A protein surface that mixes oily side chains with lysines, arginines and glycine-rich loops poses an awkward chemical problem. A binder gains by covering nonpolar groups, but pays for every polar group it takes out of water and leaves without a partner. Here the surface belongs to a DUF4468 domain-containing protein from Flavobacteriaceae, and the binder is a helical minibinder of 89 residues.

Target sequence: MRKTLTLLAILSFLFINAQSKKGTIYLKDSTELKGLVKAKMLGGIKYKANLNSDIIHYENSQLNGYDIEREDKSVERYRFKLVQGISRKMKIVQLGKINLYSVFVTNSGSAMGMGMGAGMSLPASSGYVYFLEKNNVTIRTGAWLKKRKFNLIEDCPTLIDKIKKKEFKKKQVVDIINYYNKECV

Starting binder: SYRPPSEDDDNEDSEASIYNDIYDEVLLVLIEIGYVLDPDDEDLIRKYRRYRREVFTATLAELRALLAEARTTARAARRREAARDAAAQ

Structure prediction before any mutation:
Amino acid sequence: MRKTLTLLAILSFLFINAQSKKGTIYLKDSTELKGLVKAKMLGGIKYKANLNSDIIHYENSQLNGYDIEREDKSVERYRFKLVQGISRKMKIVQLGKINLYSVFVTNSGSAMGMGMGAGMSLPASSGYVYFLEKNNVTIRTGAWLKKRKFNLIEDCPTLIDKIKKKEFKKKQVVDIINYYNKECV
Amino acid sequence: SYRPPSEDDDNEDSEASIYNDIYDEVLLVLIEIGYVLDPDDEDLIRKYRRYRREVFTATLAELRALLAEARTTARAARRREAARDAAAQ
């Protein structure tokens, strides 16, 4: 009886987490489809034109990206970008003269599931890894803007001076790119 | 092991900074493998689980080797996914 209730709870939880959200998908042929969108756990998305429509499955290879509206009405925008020969799904952080993308990375902190010894506990490793796109070339910069990437902003010496003077710290990637896109010509 | 950012985070040539960059790249590759996991591909699942375990305790040299192997695994897995998608057309 408890196993049956546990299975029903698990199945109910799976159904709730499978609910589609308002969104838009962007197909490789430049078609934009508005409707209900749900990202699948193993990649790809489920699409419905409306609540009464059949589900259409799109694989990652068929997509340029998708947008999903959250309950608070904010929109998460995902795009597939080619980096070092690998197509990676990235979240748009900011568009401008430099486009800024992020990937949220995590690894479970469970000692039992990670091959760690008994009694050891590690915190979950999580954070954002940033990517910069300029002139249709997307590169990784990591968790902070390294000096090796300053060539992307060298046409704005005011911004480089602010970084050298610690008015921006290199880990303030979002603030730095926002300044570049708004203040640099 | 992964090292949190410190007051020395401006030193991008430090061993800690280099370690954390490679660590993050391994996690990115693991995300890509996760997208192409196939429940019927037990070898891929076993490799994926091993990589997730090893990344926490790897030395810098081991982490570089892990990255190279994981990249090869990810490329092969993407090719198998593309073949499956083509067969399903």
């Amino acid at each position: 009886m408890r196993k049956t209730l546990t299975l029903l709870a698990i199945l109910s939880f799976l159904f709730i987490n499978a609910q589609s959200k308002k969104g838009t998908i962007y197909l490789k042929d430049s078609t934009e489809l508005k409707g209900l969108v749900k990202a699948k756990m193993l990649g790809g998305i489920k699409y419905k034109a409306n609540l009464n429509s059949d589900i259409i499955h799109y694989e990652n290879s068929q997509l340029n990206g998708y947008d999903i509206e959250r309950e608070d009405k904010s929109v998460e925008r995902y795009r597939f970008k080619l980096v070092q020969g690998i197509s990676r799904k990235m979240k748009i952080v900011q568009l401008g003269k430099i486009n800024l993308y992020s990937v949220f990375v995590t690894n479970s902190g469970s000692a039992m599931g990670m091959g760690m010894g008994a009694g050891m506990s590690l915190p979950a490793s999580s954070g954002y890894v940033y990517f910069l796109e300029k002139n249709n070339v997307t590169i990784r910069t990591g968790a902070w803007l390294k000096k090796r990437k300053f060539n992307l902003i060298e046409d704005c010496p005011t911004l480089i001076d602010k970084i050298k003077k610690k008015e921006f710290k290199k880990k303030q990637v979002v603030d730095i790119i926002n300044y570049y896109n708004k203040e640099c010509v | 092991s992964y090292r949190p950012p410190s007051e020395d985070d401006d030193n991008e040539d430090s061993e800690a900074s280099i370690y954390n960059d490679i660590y993050d790249e391994v996690l990115l590759v693991l995300i890509e493998i996760g997208y192409v996991l196939d429940p019927d591909d037990e070898d891929l699942i076993r490799k994926y689980r091993r990589y997730r375990r090893e990344v926490f305790t790897a030395t810098l040299a081991e982490l570089r080797a892990l990255l190279a192997e994981a990249r090869t695994t990810a490329r092969a897995a993407r090719r198998r996914e593309a073949a499956r998608d083509a067969a399903a057309q």

All the structures and outcomes below come from computation, and none has been checked by experiment. Each variant is made from the baseline, meaning the best design so far, and is compared with it.

The first edit is Tyr35Phe, in binder helix 1, and the variant is expected to be a much weaker binder. Tyr35 rests against target Lys89, whereas the phenylalanine version cannot be placed reliably on the target. Only a hydroxyl is removed, which suggests that the ring's polar tip matters, although no hydrogen bond is seen that would explain why.

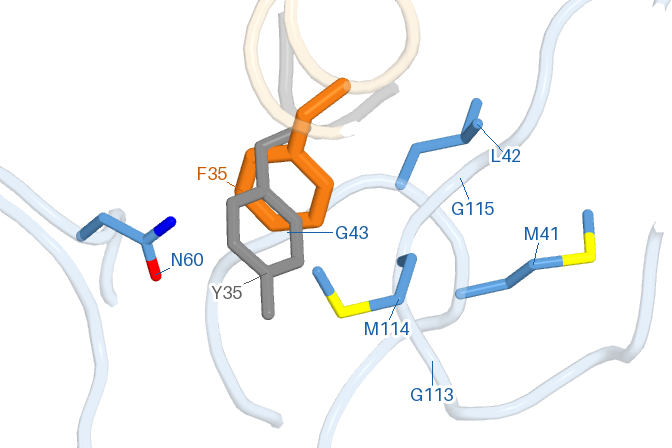
Tyr35Phe, with the old side chain in gray, the new one in orange and target residues, including Met41, Leu42, Gly43 and Asn60, in blue. Here and below, any dashes link polar atoms that lie close in one sampled model; the text follows the consensus of the predictions, so the two can differ.

Asp24Asn, in the same helix, is expected to give a weaker binder. Asp24 lies against target Val129, and with asparagine the binding mode becomes uncertain. Since the edit keeps the shape but removes the charge, the valine contact explains little. Lost attraction to a largely basic site is one possible cause.

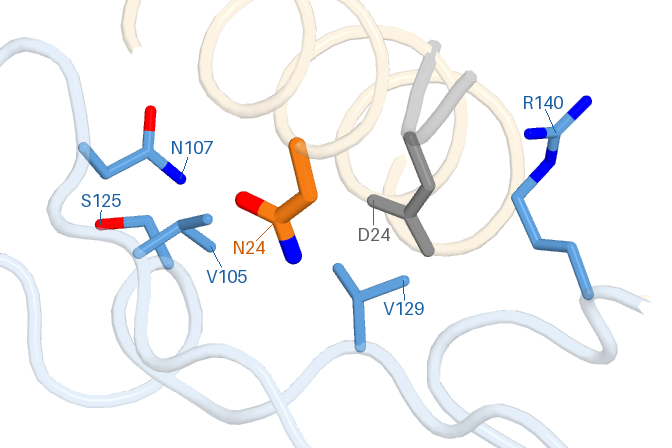
Asp24Asn among target Val105, Asn107, Val129 and Arg140.

With Asp9Asn and Glu12Gln together in the binder's opening loop, a much weaker binder is expected. Asp9 only grazes target Trp144, but Glu12 lies along target Lys146 and Lys147, hydrogen bonds to the Lys147 backbone and forms a salt bridge with Arg148. Once both acids are neutralized, no convincing complex emerges. The contacts point toward Glu12, though a double edit cannot settle the matter.

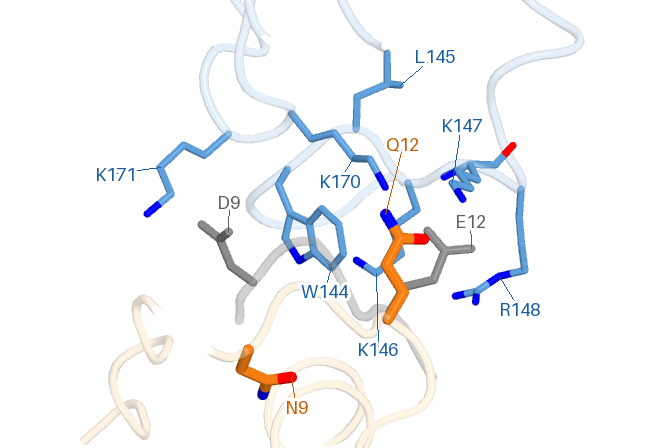
Asp9Asn and Glu12Gln beside target Trp144, Lys146, Lys147 and Arg148.

Glu12Gln alone is also expected to be a much weaker binder, again with no dependable placement. This edit is therefore enough to do the damage. Glutamine retains glutamate's length and can still hydrogen bond, so the likely loss is the charge that pairs with target Arg148.

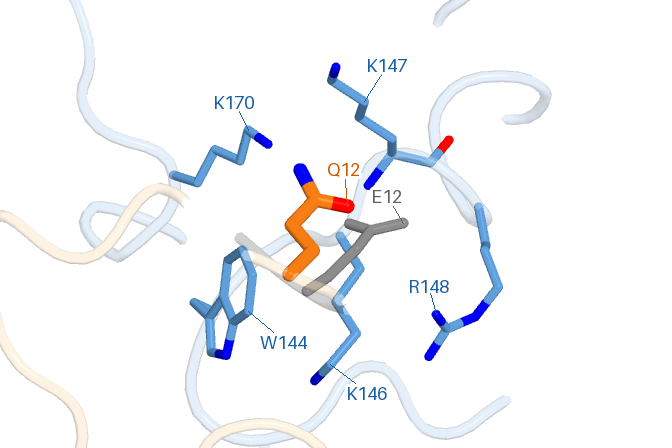
Glu12Gln with target Lys146, Lys147, Arg148 and Lys170.

Combining Leu28Glu in helix 1 with Thr57Val in helix 2 is expected to make the binder much weaker. Leu28 nestles among target Val103, Val105, Phe131 and Arg88, while Thr57 touches target Met116. The variant has no clear position on the target. Burying a carboxylate among nonpolar groups is probably costly even with an arginine nearby, but the two edits are not tested separately.

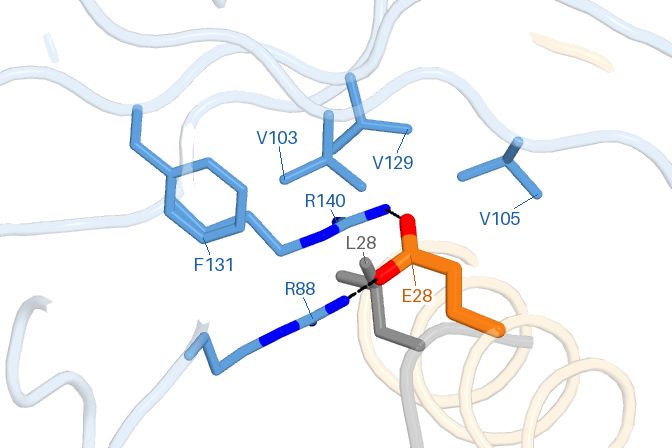
Leu28Glu amid target Arg88, Val103, Val105 and Phe131.

Glu12Asp in the loop and Asp21Glu in helix 1 yield a variant expected to be a weaker binder. In the baseline both acids form salt bridges with target Arg148, and Asp21 also pairs with target Lys146. After the exchange, the arrangement is unresolved. The net charge is unchanged, so reach seems to matter too: one side chain loses a methylene and the other gains one, and either could misplace a carboxylate.

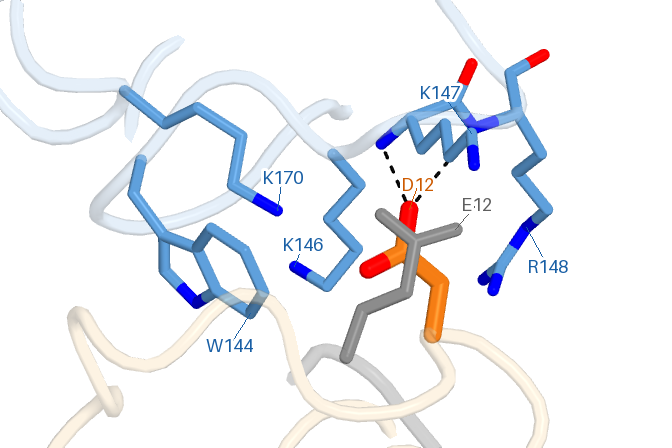
Glu12Asp near target Trp144, Lys146, Lys147 and Arg148.

Glu81Gln, in helix 3, is expected to produce a stronger binder. Glu81 sits near the like charge of target Glu59, whereas Gln81 makes no lasting contact, so the benefit plausibly comes from relieving repulsion. Elsewhere, binder Arg3 gains a hydrogen bond to the backbone of target Ser126. Target Asn107 gains one from binder Tyr23 and loses one with the backbone of binder Arg52. This variant becomes the baseline.

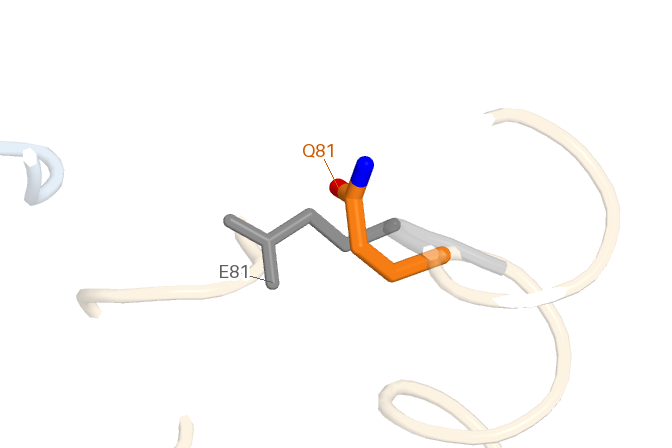
Glu81Gln, with no target residue close enough to be drawn.

Adding Asn11Met in the loop and Arg52Ala in helix 2 is expected to leave a much weaker binder. In the new baseline, Asn11 just brushes target Trp144, and Arg52 only skims target Asn107, Ser108 and Gly109. Yet the variant lacks a well-defined binding mode. Such light contacts do not explain the loss, and neither edit can be singled out.

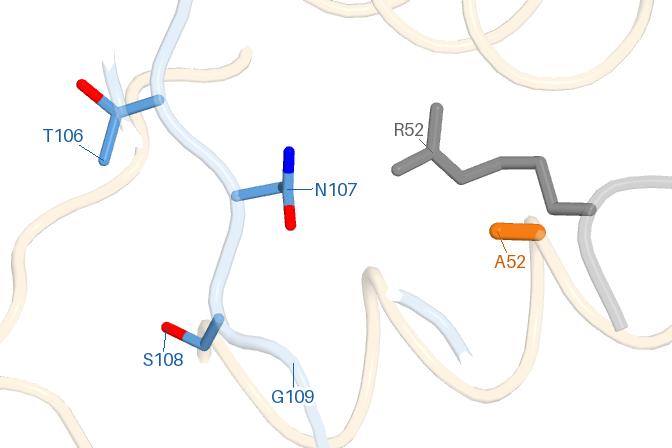
Arg52Ala alongside target Thr106, Asn107, Ser108 and Gly109.

Tyr35Phe, now made with Gln81 present, is once more expected to be a much weaker binder. In this baseline the tyrosine leans on target Leu42 and Gly43, and phenylalanine again leaves the placement in doubt. The same result in two backgrounds strengthens the inference that the hydroxyl is useful.

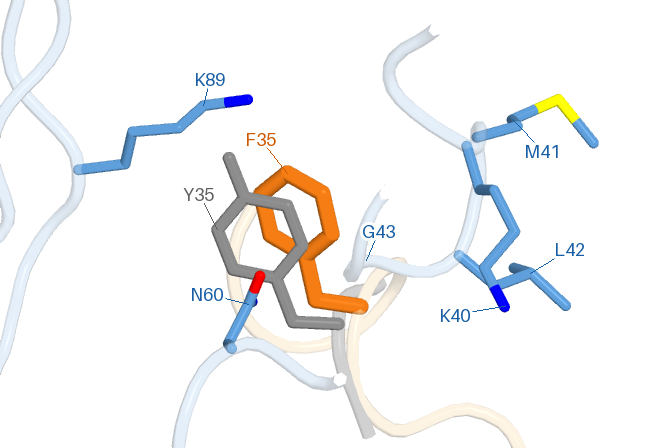
Tyr35Phe with target Leu42, Gly43, Asn60 and Lys89.

For Asp21Leu, in helix 1, the expectation is a much weaker binder. Asp21 now forms salt bridges with target Arg140 and Lys146, and its backbone hydrogen bonds to Arg140. With leucine, no trustworthy complex is predicted. A nonpolar side chain here would presumably crowd those positive charges while compensating neither.

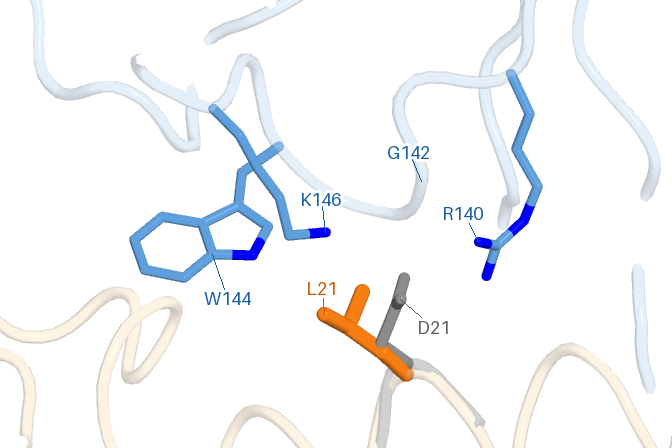
Asp21Leu beside target Arg140, Gly142, Trp144 and Lys146.

The loop edit Asp10Ser is expected to result in a much weaker binder. Asp10 pairs with target Lys166, and the serine variant finds no settled position. Serine is polar, but it is shorter and uncharged, so losing this salt bridge or the loop's broader attraction to the target may be responsible.

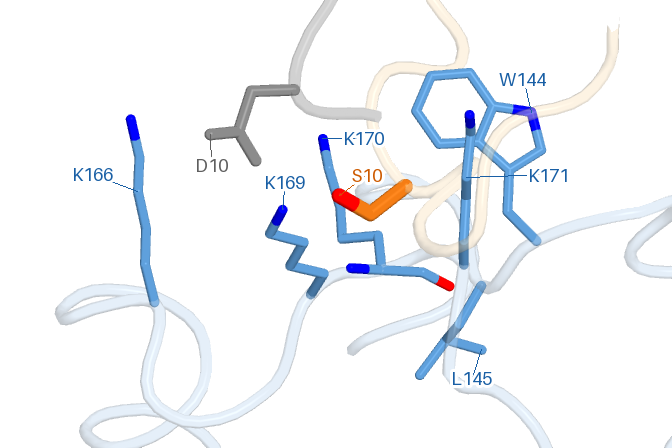
Asp10Ser near target Trp144, Lys166, Lys170 and Lys171.

Phe56Lys in helix 2, paired with Arg71Gln in helix 3, is expected to make a stronger binder. Phe56 touches target Asn107, Gly109, Met114 and Leu122, of which Lys56 keeps only Leu122. Position 71 has no persistent contact before or after. Binder Arg52 gains a hydrogen bond to the backbone of target Thr106, while binder Arg3, Asp10 and Arg53 lose their respective contacts with target Ser126, Lys166 and Met114.

These changes do not readily explain the gain, and the credit cannot be divided between the edits. They also caution against treating the Asp10 salt bridge itself as indispensable. Both edits pass into the baseline.

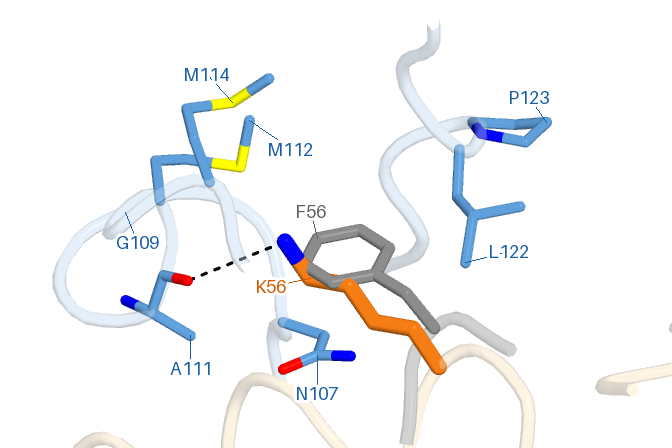
Phe56Lys among target Asn107, Gly109, Met114 and Leu122.

A variant with Glu12Lys in the loop and Leu28Phe in helix 1 is expected to be a much weaker binder. By now Glu12 lies against target Trp144 and Lys146 through Arg148, hydrogen bonds to the backbones of Lys147 and Arg148, and keeps its Arg148 salt bridge. Leu28 still meets target Arg88, Val103, Val105 and Phe131. The variant's contacts cannot be assigned with confidence. Lysine probably brings repulsion, consistent with the Glu12Gln result. Phenylalanine may be too bulky, but its own effect is unknown.

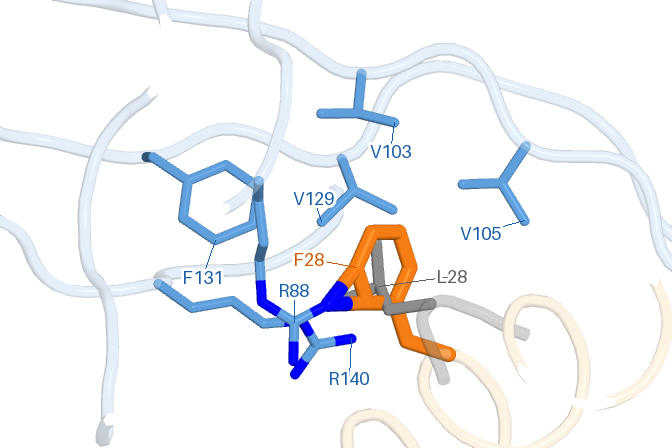
Leu28Phe amid target Val103, Val105, Val129 and Phe131.

Arg53Lys together with the reversal Lys56Phe, both in helix 2, is expected to give a much weaker binder. Arg53 has no stable partner in the baseline, Lys56 touches target Leu122, and the variant cannot be positioned convincingly. Earlier baselines form a defined complex with Phe56, so the reversal alone is not an obvious cause. The contacts leave the size of the loss unexplained.

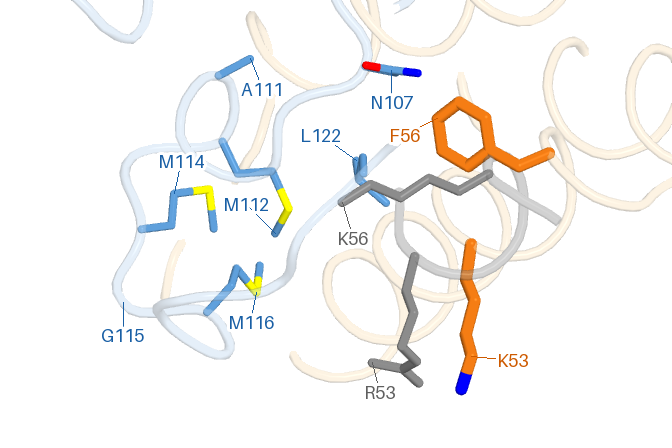
Arg53Lys and Lys56Phe with target Asn107, Met114, Met116 and Leu122.

With Arg78Gln in helix 3, the design is expected to be a much stronger binder. Arg78 has no regular contact, whereas Gln78 rests on target Ser87 and hydrogen bonds to its backbone. The binder also shifts on the target. Its Glu12 gains a salt bridge with target Lys170, its Asp21 gains one with target Arg140, and its Glu25 settles against that same arginine. In exchange, binder Leu28 leaves target Arg88, and binder Arg52 loses its bond to target Thr106. A shorter, neutral amide may let helix 3 approach a basic surface that arginine suits poorly. The edit is kept.

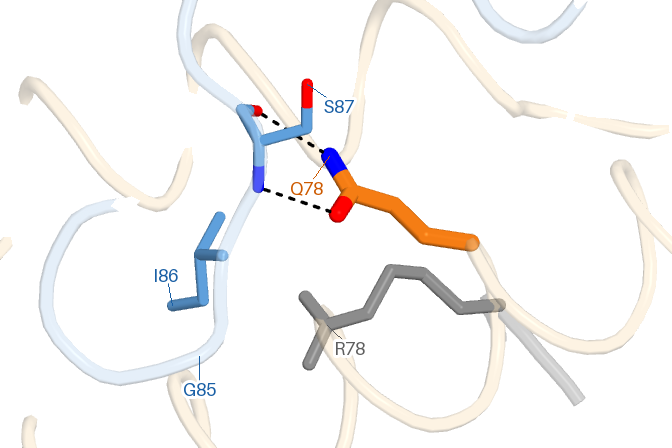
Arg78Gln beside target Gly85, Ile86 and Ser87.

The best design overall carries Phe56Lys, Arg71Gln, Arg78Gln and Glu81Gln, and it is expected to be a much stronger binder than the start, with a confidently predicted interface.

Final binder: SYRPPSEDDDNEDSEASIYNDIYDEVLLVLIEIGYVLDPDDEDLIRKYRRYRREVKTATLAELRALLAEAQTTARAAQRRQAARDAAAQ

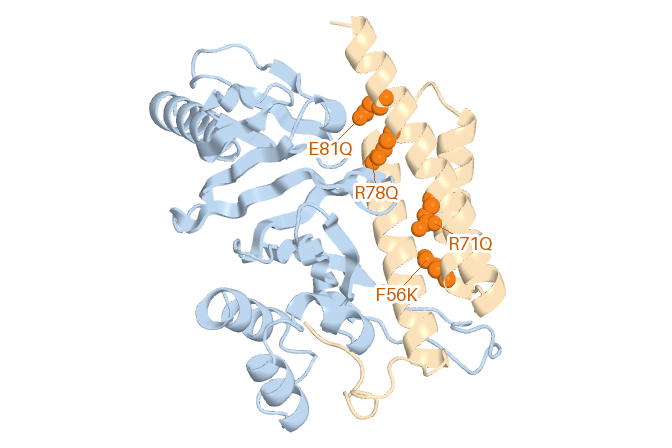
The whole final complex, with the target in pale blue, the binder in pale orange and the side chains that differ from the start as orange spheres.

For this target, the predictions favor a binder that sets acids of suitable length against the basic residues. Binder Glu12 pairs with target Arg148 and Lys170, Asp21 with target Arg140 and Lys146, and Asp10 with target Lys166. Binder Asp13 and Glu25 add salt bridges, though neither is varied. Along helix 1, the favored design covers target Val103, Val105, Val129 and Phe131 with Leu28, assisted by Leu27, and keeps the charge of Asp24 and the hydroxyl of Tyr35.

On helix 3 the predictions favor neutral amides, with Gln78 meeting the backbone of target Ser87 and Gln81 replacing an acid near target Glu59. Binder Lys56 and Gln71 are supported only as a pair. The predictions argue against neutralizing binder positions 10, 12, 21 or 24 and, less directly, against charge or extra bulk at 28 and changes to Arg52 or Arg53. Even an edit that looks conservative can carry a large predicted cost at this site.